# Designing a minibinder against an Actinomadura DUF6247 protein

The target is a DUF6247 family protein from Actinomadura. The site spans several helices and their connecting loops, mixing hydrophobic patches with an arginine-rich stretch.

Target sequence: MSVQPLHQEPDPRDPQVIVDSLPEGERDFFLAQYMERAHAAADDLTGYKALQRFLNVWSIRARTQRPSSKEIQDRIQEIRAGAPAVPIEEVIAQQLGISRADAASWWRQKVEQATEGR

Starting binder, with 69 residues and three helices: MNEAELLEMVVELIEMIDDPDVELEDIEDKAKEIMEEYKKLPKKEPEFQALFALMMIKAFKDIEELKNN

A model of the two together, with the target as the first chain:
Amino acid sequence: MSVQPLHQEPDPRDPQVIVDSLPEGERDFFLAQYMERAHAAADDLTGYKALQRFLNVWSIRARTQRPSSKEIQDRIQEIRAGAPAVPIEEVIAQQLGISRADAASWWRQKVEQATEGR
Amino acid sequence: MNEAELLEMVVELIEMIDDPDVELEDIEDKAKEIMEEYKKLPKKEPEFQALFALMMIKAFKDIEELKNN
């Protein structure tokens, strides 16, 4: 079996990679913010760190499937009205791609880490 | 603090993660505060726990990526 060189992976902080990954409704806002910060960095080099931070944050936002604030509030209201809830282990198992037993252990560790200062 | 107030804190954490002007240390401190308050809750309804865990799993993944970049 031969080993081929790996292609260079796209930089997730590249503005083009970010915009291509964003939902259509967020693209114009990102591009407007990017343009403003890029112009600021061109006018004053101290703005370059702010541009790097902006791209780092948006690269994560572009790769994360977040519910909107409205979707979260709607879910809270549905729960308060008595909608059926999915067990926590099933949610975790789906999100992490692990068994329900492993999900319960994982969650327990996260809760205990908070108490232990980690 | 009750479960609804705790979920509002998680929304605040998400807004901090999405804000380029918020320092990583402050994000980590907020996440720790949220988990400490979660542990203190006298009763954890299964419905709220499921939503809370979903939101925090996504937040933990984002925080880890911020730490590694």

All structures and binding effects here are computed, not measured. Each round mutates the parent, meaning the best binder so far, and is compared with it.

## Helix 1 and the surrounding contacts

Round 1 makes D18Q and L54K. Binder Asp18 forms a salt bridge with target Arg66, while Leu54 rests against the target's Val91 and Gln95. In the predictions, the pair seems to enhance affinity, and both are kept. Gln18 meets target Arg61, Lys54 retains target Gln95, and binder Lys58 gains a hydrogen bond to target Thr64. These polar contacts may outweigh the lost salt bridging, but neither mutation can be credited alone.

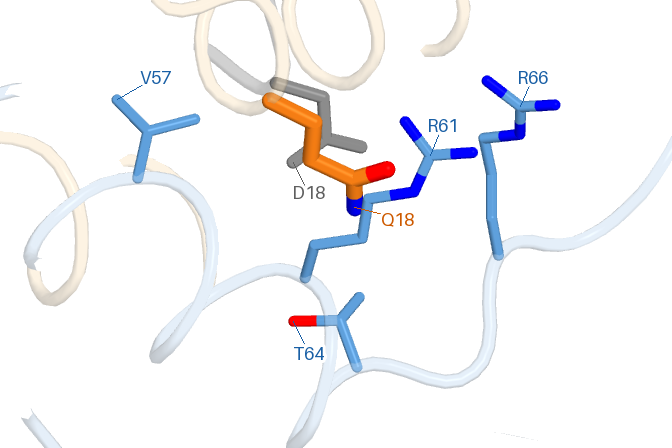
D18Q, with the old side chain gray, the new one orange, and target Val57, Arg61, Thr64 and Arg66 blue. Here and below, any dashes link polar atoms that lie close in one sampled model; the text follows the consensus of the predictions, so the two can differ.

Round 2 tries V11K, where the valine touches target Ile72. If it is made, predicted binding is much better, so it is carried forward. Lys11 keeps that contact and reaches the target's loop at Pro67 and Ser68. Its long carbon chain probably supplies the packing while leaving the charged tip in water.

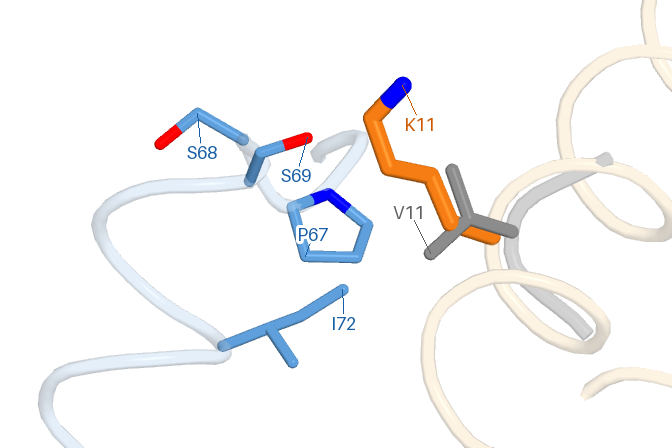
V11K beside target Pro67, Ser68, Ser69 and Ile72.

Round 3 combines E8D, E23R and L51I. Binder Glu8 hydrogen-bonds to target Ser69, Glu23 in the loop grazes target Arg53, and Leu51 lies against target Arg75. The variant is predicted to bind much worse. Positions 23 and 51 keep their partners, but Asp8 has no stable contact, and helix 1 loses packing on target Pro67 and Ile76. Shorter reach at position 8 may contribute.

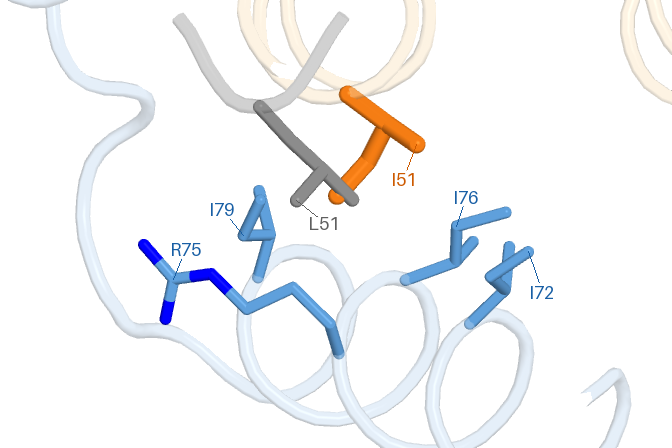
L51I among target Ile72, Arg75, Ile76 and Ile79.

Round 4 makes K11H, E36Y and K58L, at positions touching the target's Pro67 to Ile72 stretch, Ala114 and Thr64, respectively. The set seems to diminish computed affinity sharply. Tyr36 gains neighbours, but His11 hardly reaches the target and Leu58 loses the hydrogen bond. Giving up the lysine contacts plausibly outweighs the gain.

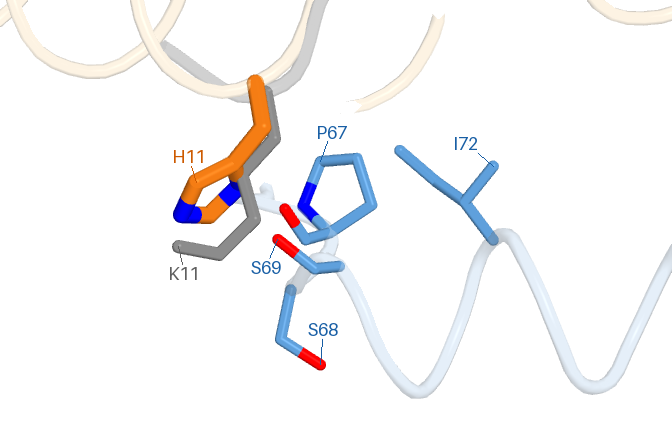
K11H near target Pro67, Ser68, Ser69 and Ile72.

## Helix 2 and the hydrophobic patches

Round 5 brings Q18N, K32E and Y38F. In this parent, Gln18 hydrogen-bonds to target Arg66, Lys32 to the backbone of target Arg118, and Tyr38 sits against target Trp107 and Val111. With these mutations, binding is expected to be poorer. Asn18 bonds to the backbone of target Arg61 instead, Phe38 keeps its packing, and Glu32 largely releases the target's C-terminus. Either the shifted bond or that release could be responsible.

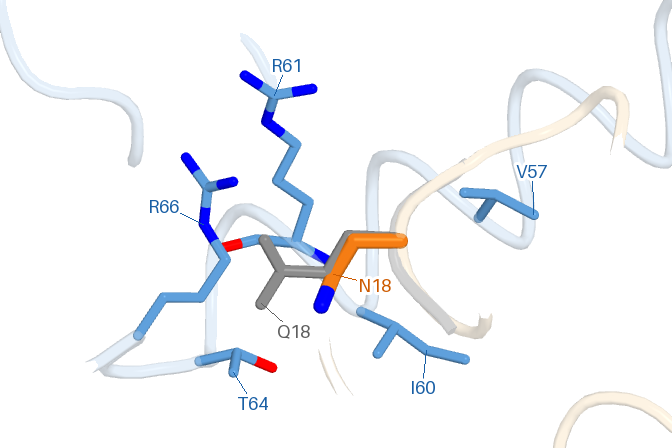
Q18N with target Arg61, Thr64 and Arg66.

Round 6 tests E15Q, K32L and I57V. Binder Glu15 skims target Arg66, Lys32 holds the target's tail, and Ile57 nestles among target Ile92, Gln95, Leu96 and Trp106. This variant probably binds worse, as modelled. Gln15 stays marginal and Val57 keeps the same neighbours, while Leu32 loses the tail hydrogen bond. That again suggests a role for Lys32, though valine may also fill its pocket less well.

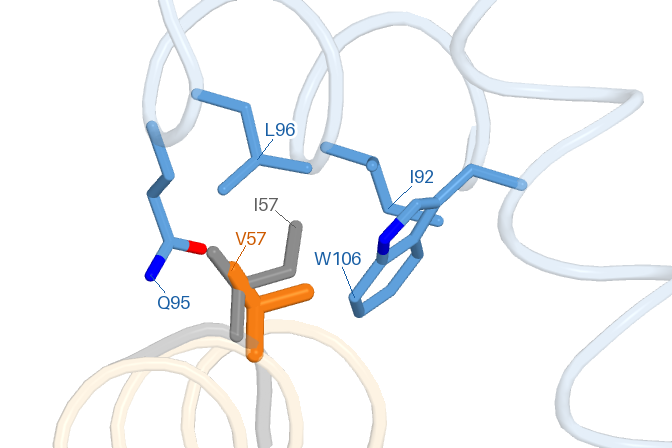
I57V among target Ile92, Gln95, Leu96 and Trp106.

Round 7 is L7Q alone, replacing a helix 1 leucine that covers target Ile72 and Ile76. It seems to diminish predicted affinity greatly. Gln7 only brushes those residues, and binder Lys11 loses target Pro67 and Ser68. A polar amide likely suits this greasy patch poorly, loosening the neighbouring contacts too.

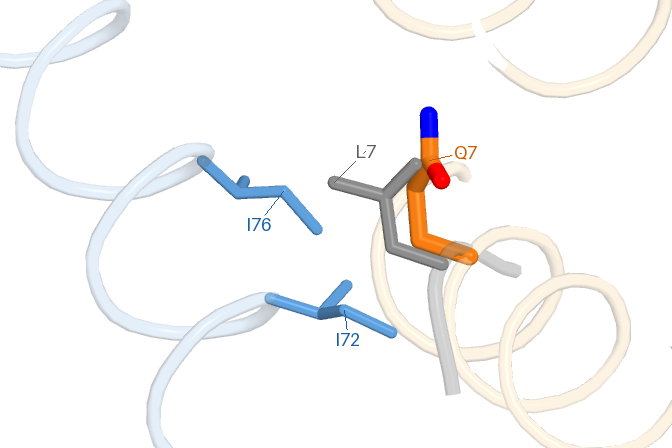
L7Q opposite target Ile72 and Ile76.

Round 8 pairs E3Q with A53V. Binder Glu3 lies loosely near target Ile76 and Arg80, while Ala53 tucks against target Ile88, Ile92 and Trp107. If both are made, modelled binding is poorer. Gln3 has no lasting contact, and Val53 finds no new partners. Its branched side chain may crowd the pocket, and valine also favors helices less than alanine does.

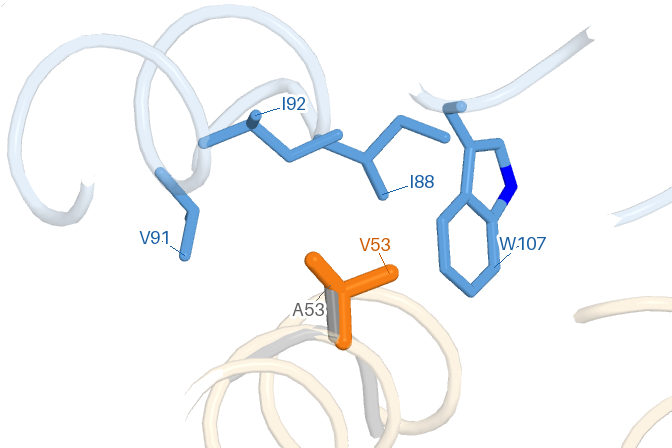
A53V among target Ile88, Val91, Ile92 and Trp107.

## The target's central loop and its flanks

Round 9 introduces E8M, I14Y and M55Y. Binder Glu8 bonds to target Ser69, Ile14 touches target Pro67, and Met55 barely reaches that proline. The variant is predicted to bind better and becomes the parent. Met8 packs against target Ser69 and Ile72, and Tyr14 spreads over target Thr64, Arg66 and Pro67. Tyr55 meets the same proline and hydrogen-bonds to target Glu71. Aromatic rings often pack well on proline, which may help, although the contributions cannot be separated.

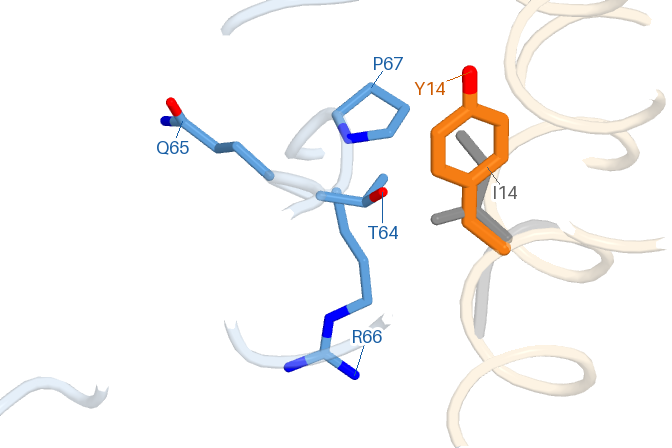
I14Y alongside target Thr64, Gln65, Arg66 and Pro67.

Round 10 makes Y14V, L51Y and N69Y. Binder Tyr14 covers the loop, Leu51 touches target Arg75, and Asn69 meets target Arg13 and makes a backbone hydrogen bond with target Asn56. Together the mutations seem to cut computed affinity substantially. Val14 no longer reaches target Thr64, Tyr51 adds no partner, and Tyr69 loses the bond. Reduced loop coverage is one plausible cause.

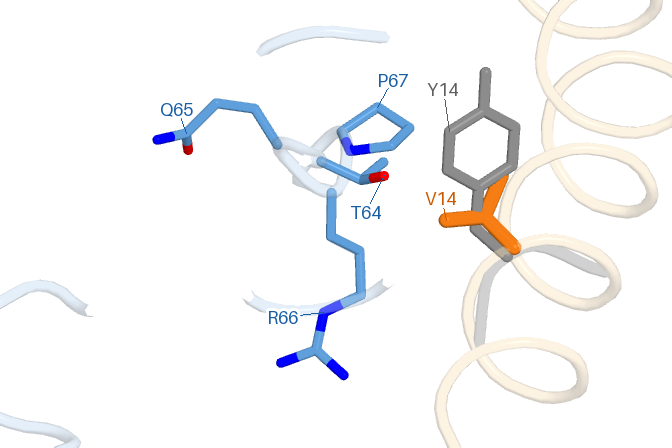
Y14V alongside target Thr64, Gln65, Arg66 and Pro67.

Round 11 combines E36L, beside target Ala114, with A53L, in the pocket lined by target Ile88, Ile92 and Trp107. With both made, binding is expected to be poorer. Leu36 adds target Thr115 and Leu53 adds target Val91, but binder Tyr38 loses target Val111. As in round 8, bulk at position 53 may disturb the fit.

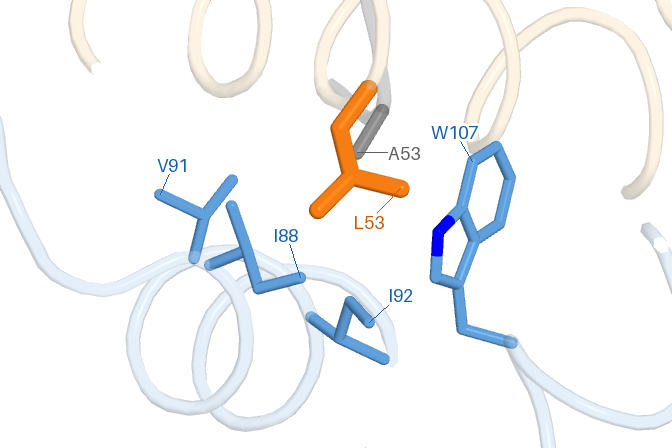
A53L among target Ile88, Val91, Ile92 and Trp107.

Round 12 tries A4F, I27E and Y55K. Binder Ala4 grazes target Ile72 and Ile76, Ile27 grazes target Arg53, and Tyr55 engages target Pro67 and Glu71. The variant is predicted to bind about equally, so the parent stays. Phe4 covers the target helix from Ser69 to Ile76, and Glu27 forms a salt bridge with target Arg53. However, Lys55 nearly disengages and binder Tyr14 loses loop contacts, so gains and losses may cancel.

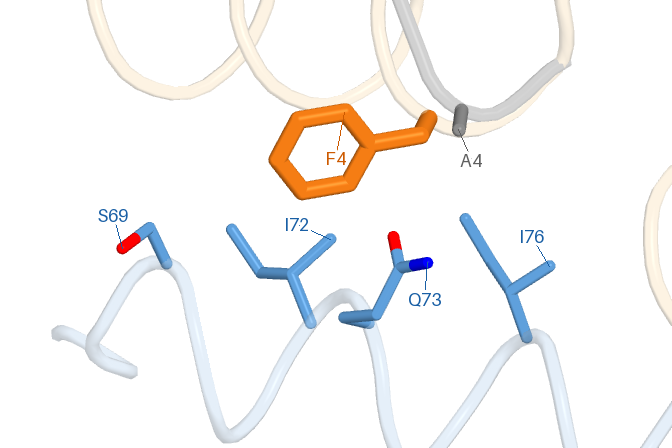
A4F facing target Ser69, Ile72, Gln73 and Ile76.

## The polar network and helix 3

Round 13 makes Q18W, K61L and N69Q. Binder Gln18 hydrogen-bonds to target Thr64 and Arg66, Lys61 to the backbone of target Gln95, and Asn69 to target Asn56. The set seems to diminish modelled affinity severely. Trp18 still packs in place and Leu61 finds target Leu96, but Gln69 hardly makes contact and all those bonds disappear. Packing apparently cannot replace them.

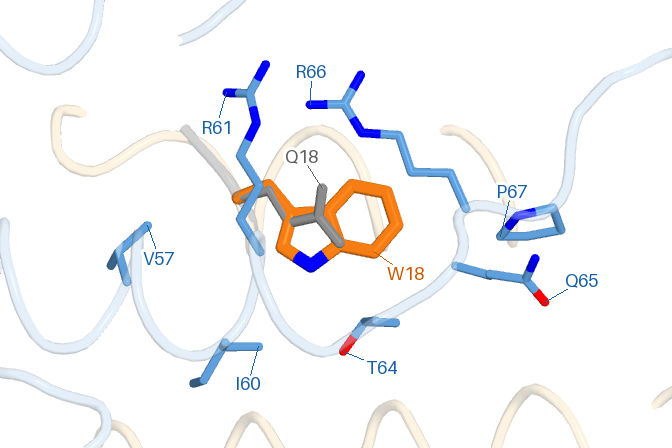
Q18W near target Arg61, Thr64 and Arg66.

Round 14 isolates D62A, whose aspartate touches target Ile60 and hydrogen-bonds to target Thr64. If it is made, predicted binding is poorer. Ala62 loses the bond and most of its packing, and binder Gln18 lets go of target Arg66. This suggests that Asp62 supports a wider polar network.

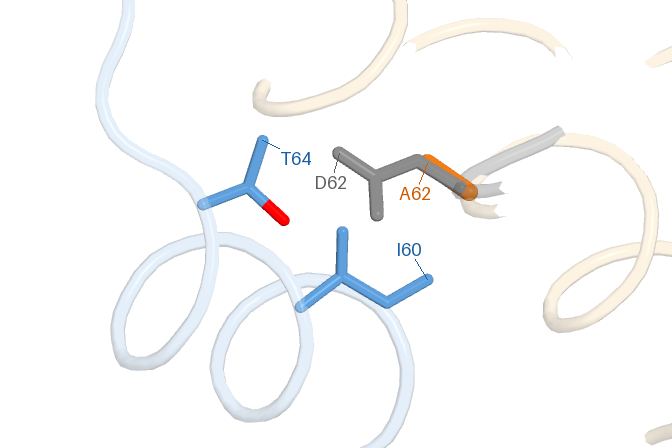
D62A beside target Ile60 and Thr64.

Round 15 pairs Y14W, on the target's central loop, with P46I, where proline lightly contacts target Ala85. The variant is expected to bind much worse. Trp14 keeps the same partners and Ile46 stays peripheral, but binder Gln18 and Asp62 lose their bonds to target Thr64, as does Lys54 to target Gln95. The larger ring may shift the loop, or losing proline may alter helix 3; the contacts do not settle which.

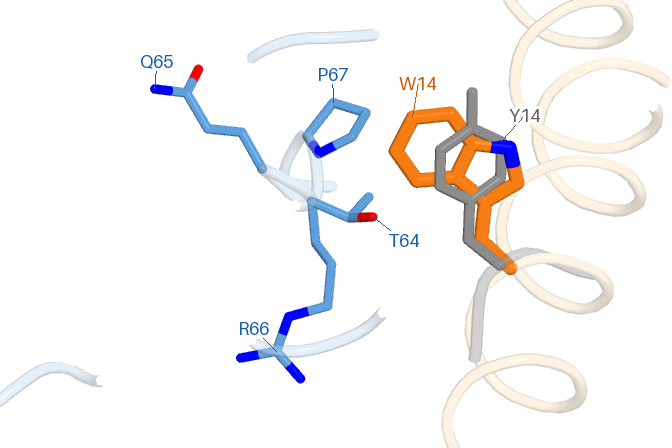
Y14W alongside target Thr64, Gln65, Arg66 and Pro67.

Round 16 combines E36G, A53L and D62W. The old residues touch, respectively, the target's Ala114, its Trp107 pocket, and its Ile60 and Thr64. The combination seems to diminish predicted affinity greatly. No reliable bound arrangement emerges, so new contacts cannot be read. Crowding and a helix weakened by glycine are only guesses.

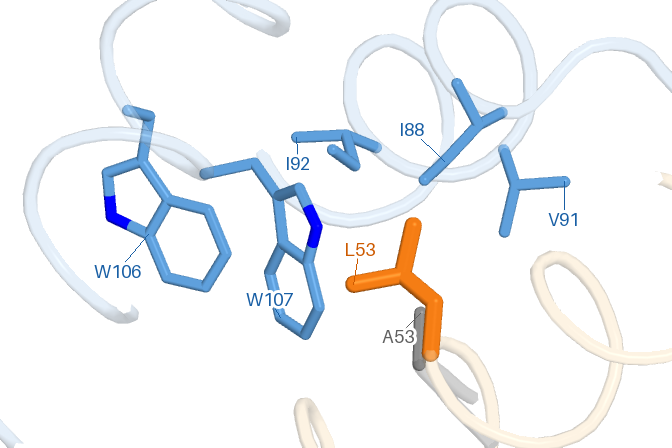
A53L with target Ile88, Val91, Ile92, Trp106 and Trp107.

## The whole interface

The best design comes from round 9. It carries E8M, V11K, I14Y, D18Q, L54K and M55Y, has a confidently modelled interface, and is predicted to bind far better than the start.

Final sequence: MNEAELLMMVKELYEMIQDPDVELEDIEDKAKEIMEEYKKLPKKEPEFQALFAKYMIKAFKDIEELKNN

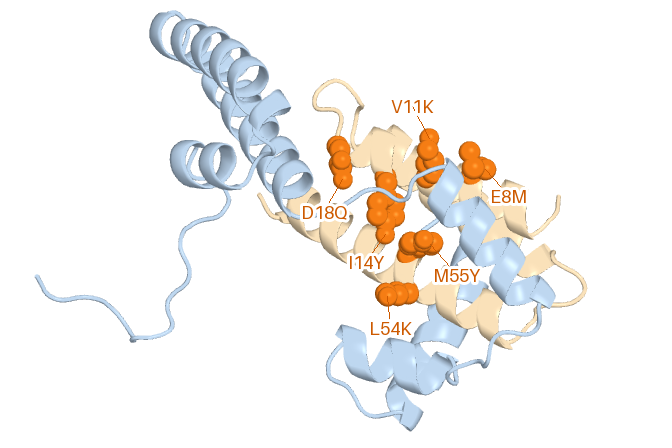
The final complex, with the target pale blue, the binder pale orange, and side chains that differ from the start as orange spheres.

On binder helix 1, the predictions favor hydrophobic Leu7 over target Ile72 and Ile76, with long, flexible Lys11 reaching toward the loop. Around that loop they favor tyrosines at binder positions 14 and 55, accompanied by Met8, and hydrogen bonds from binder Gln18, Lys58 and Asp62 to target Thor64. The evidence is cleanest for positions 7, 11 and 62, which are mutated alone.

Across the interface, the favored design keeps small Ala53 and hydrophobic Met35, Tyr38, Phe52, Ile57 and Phe60 around the target's Trp106 and Trp107, with binder Lys32 near the tail. The predictions argue against a polar residue at binder position 7 and, more tentatively, against enlarging Ala53, resizing Tyr14, or trading hydrogen-bonding side chains for hydrophobic bulk.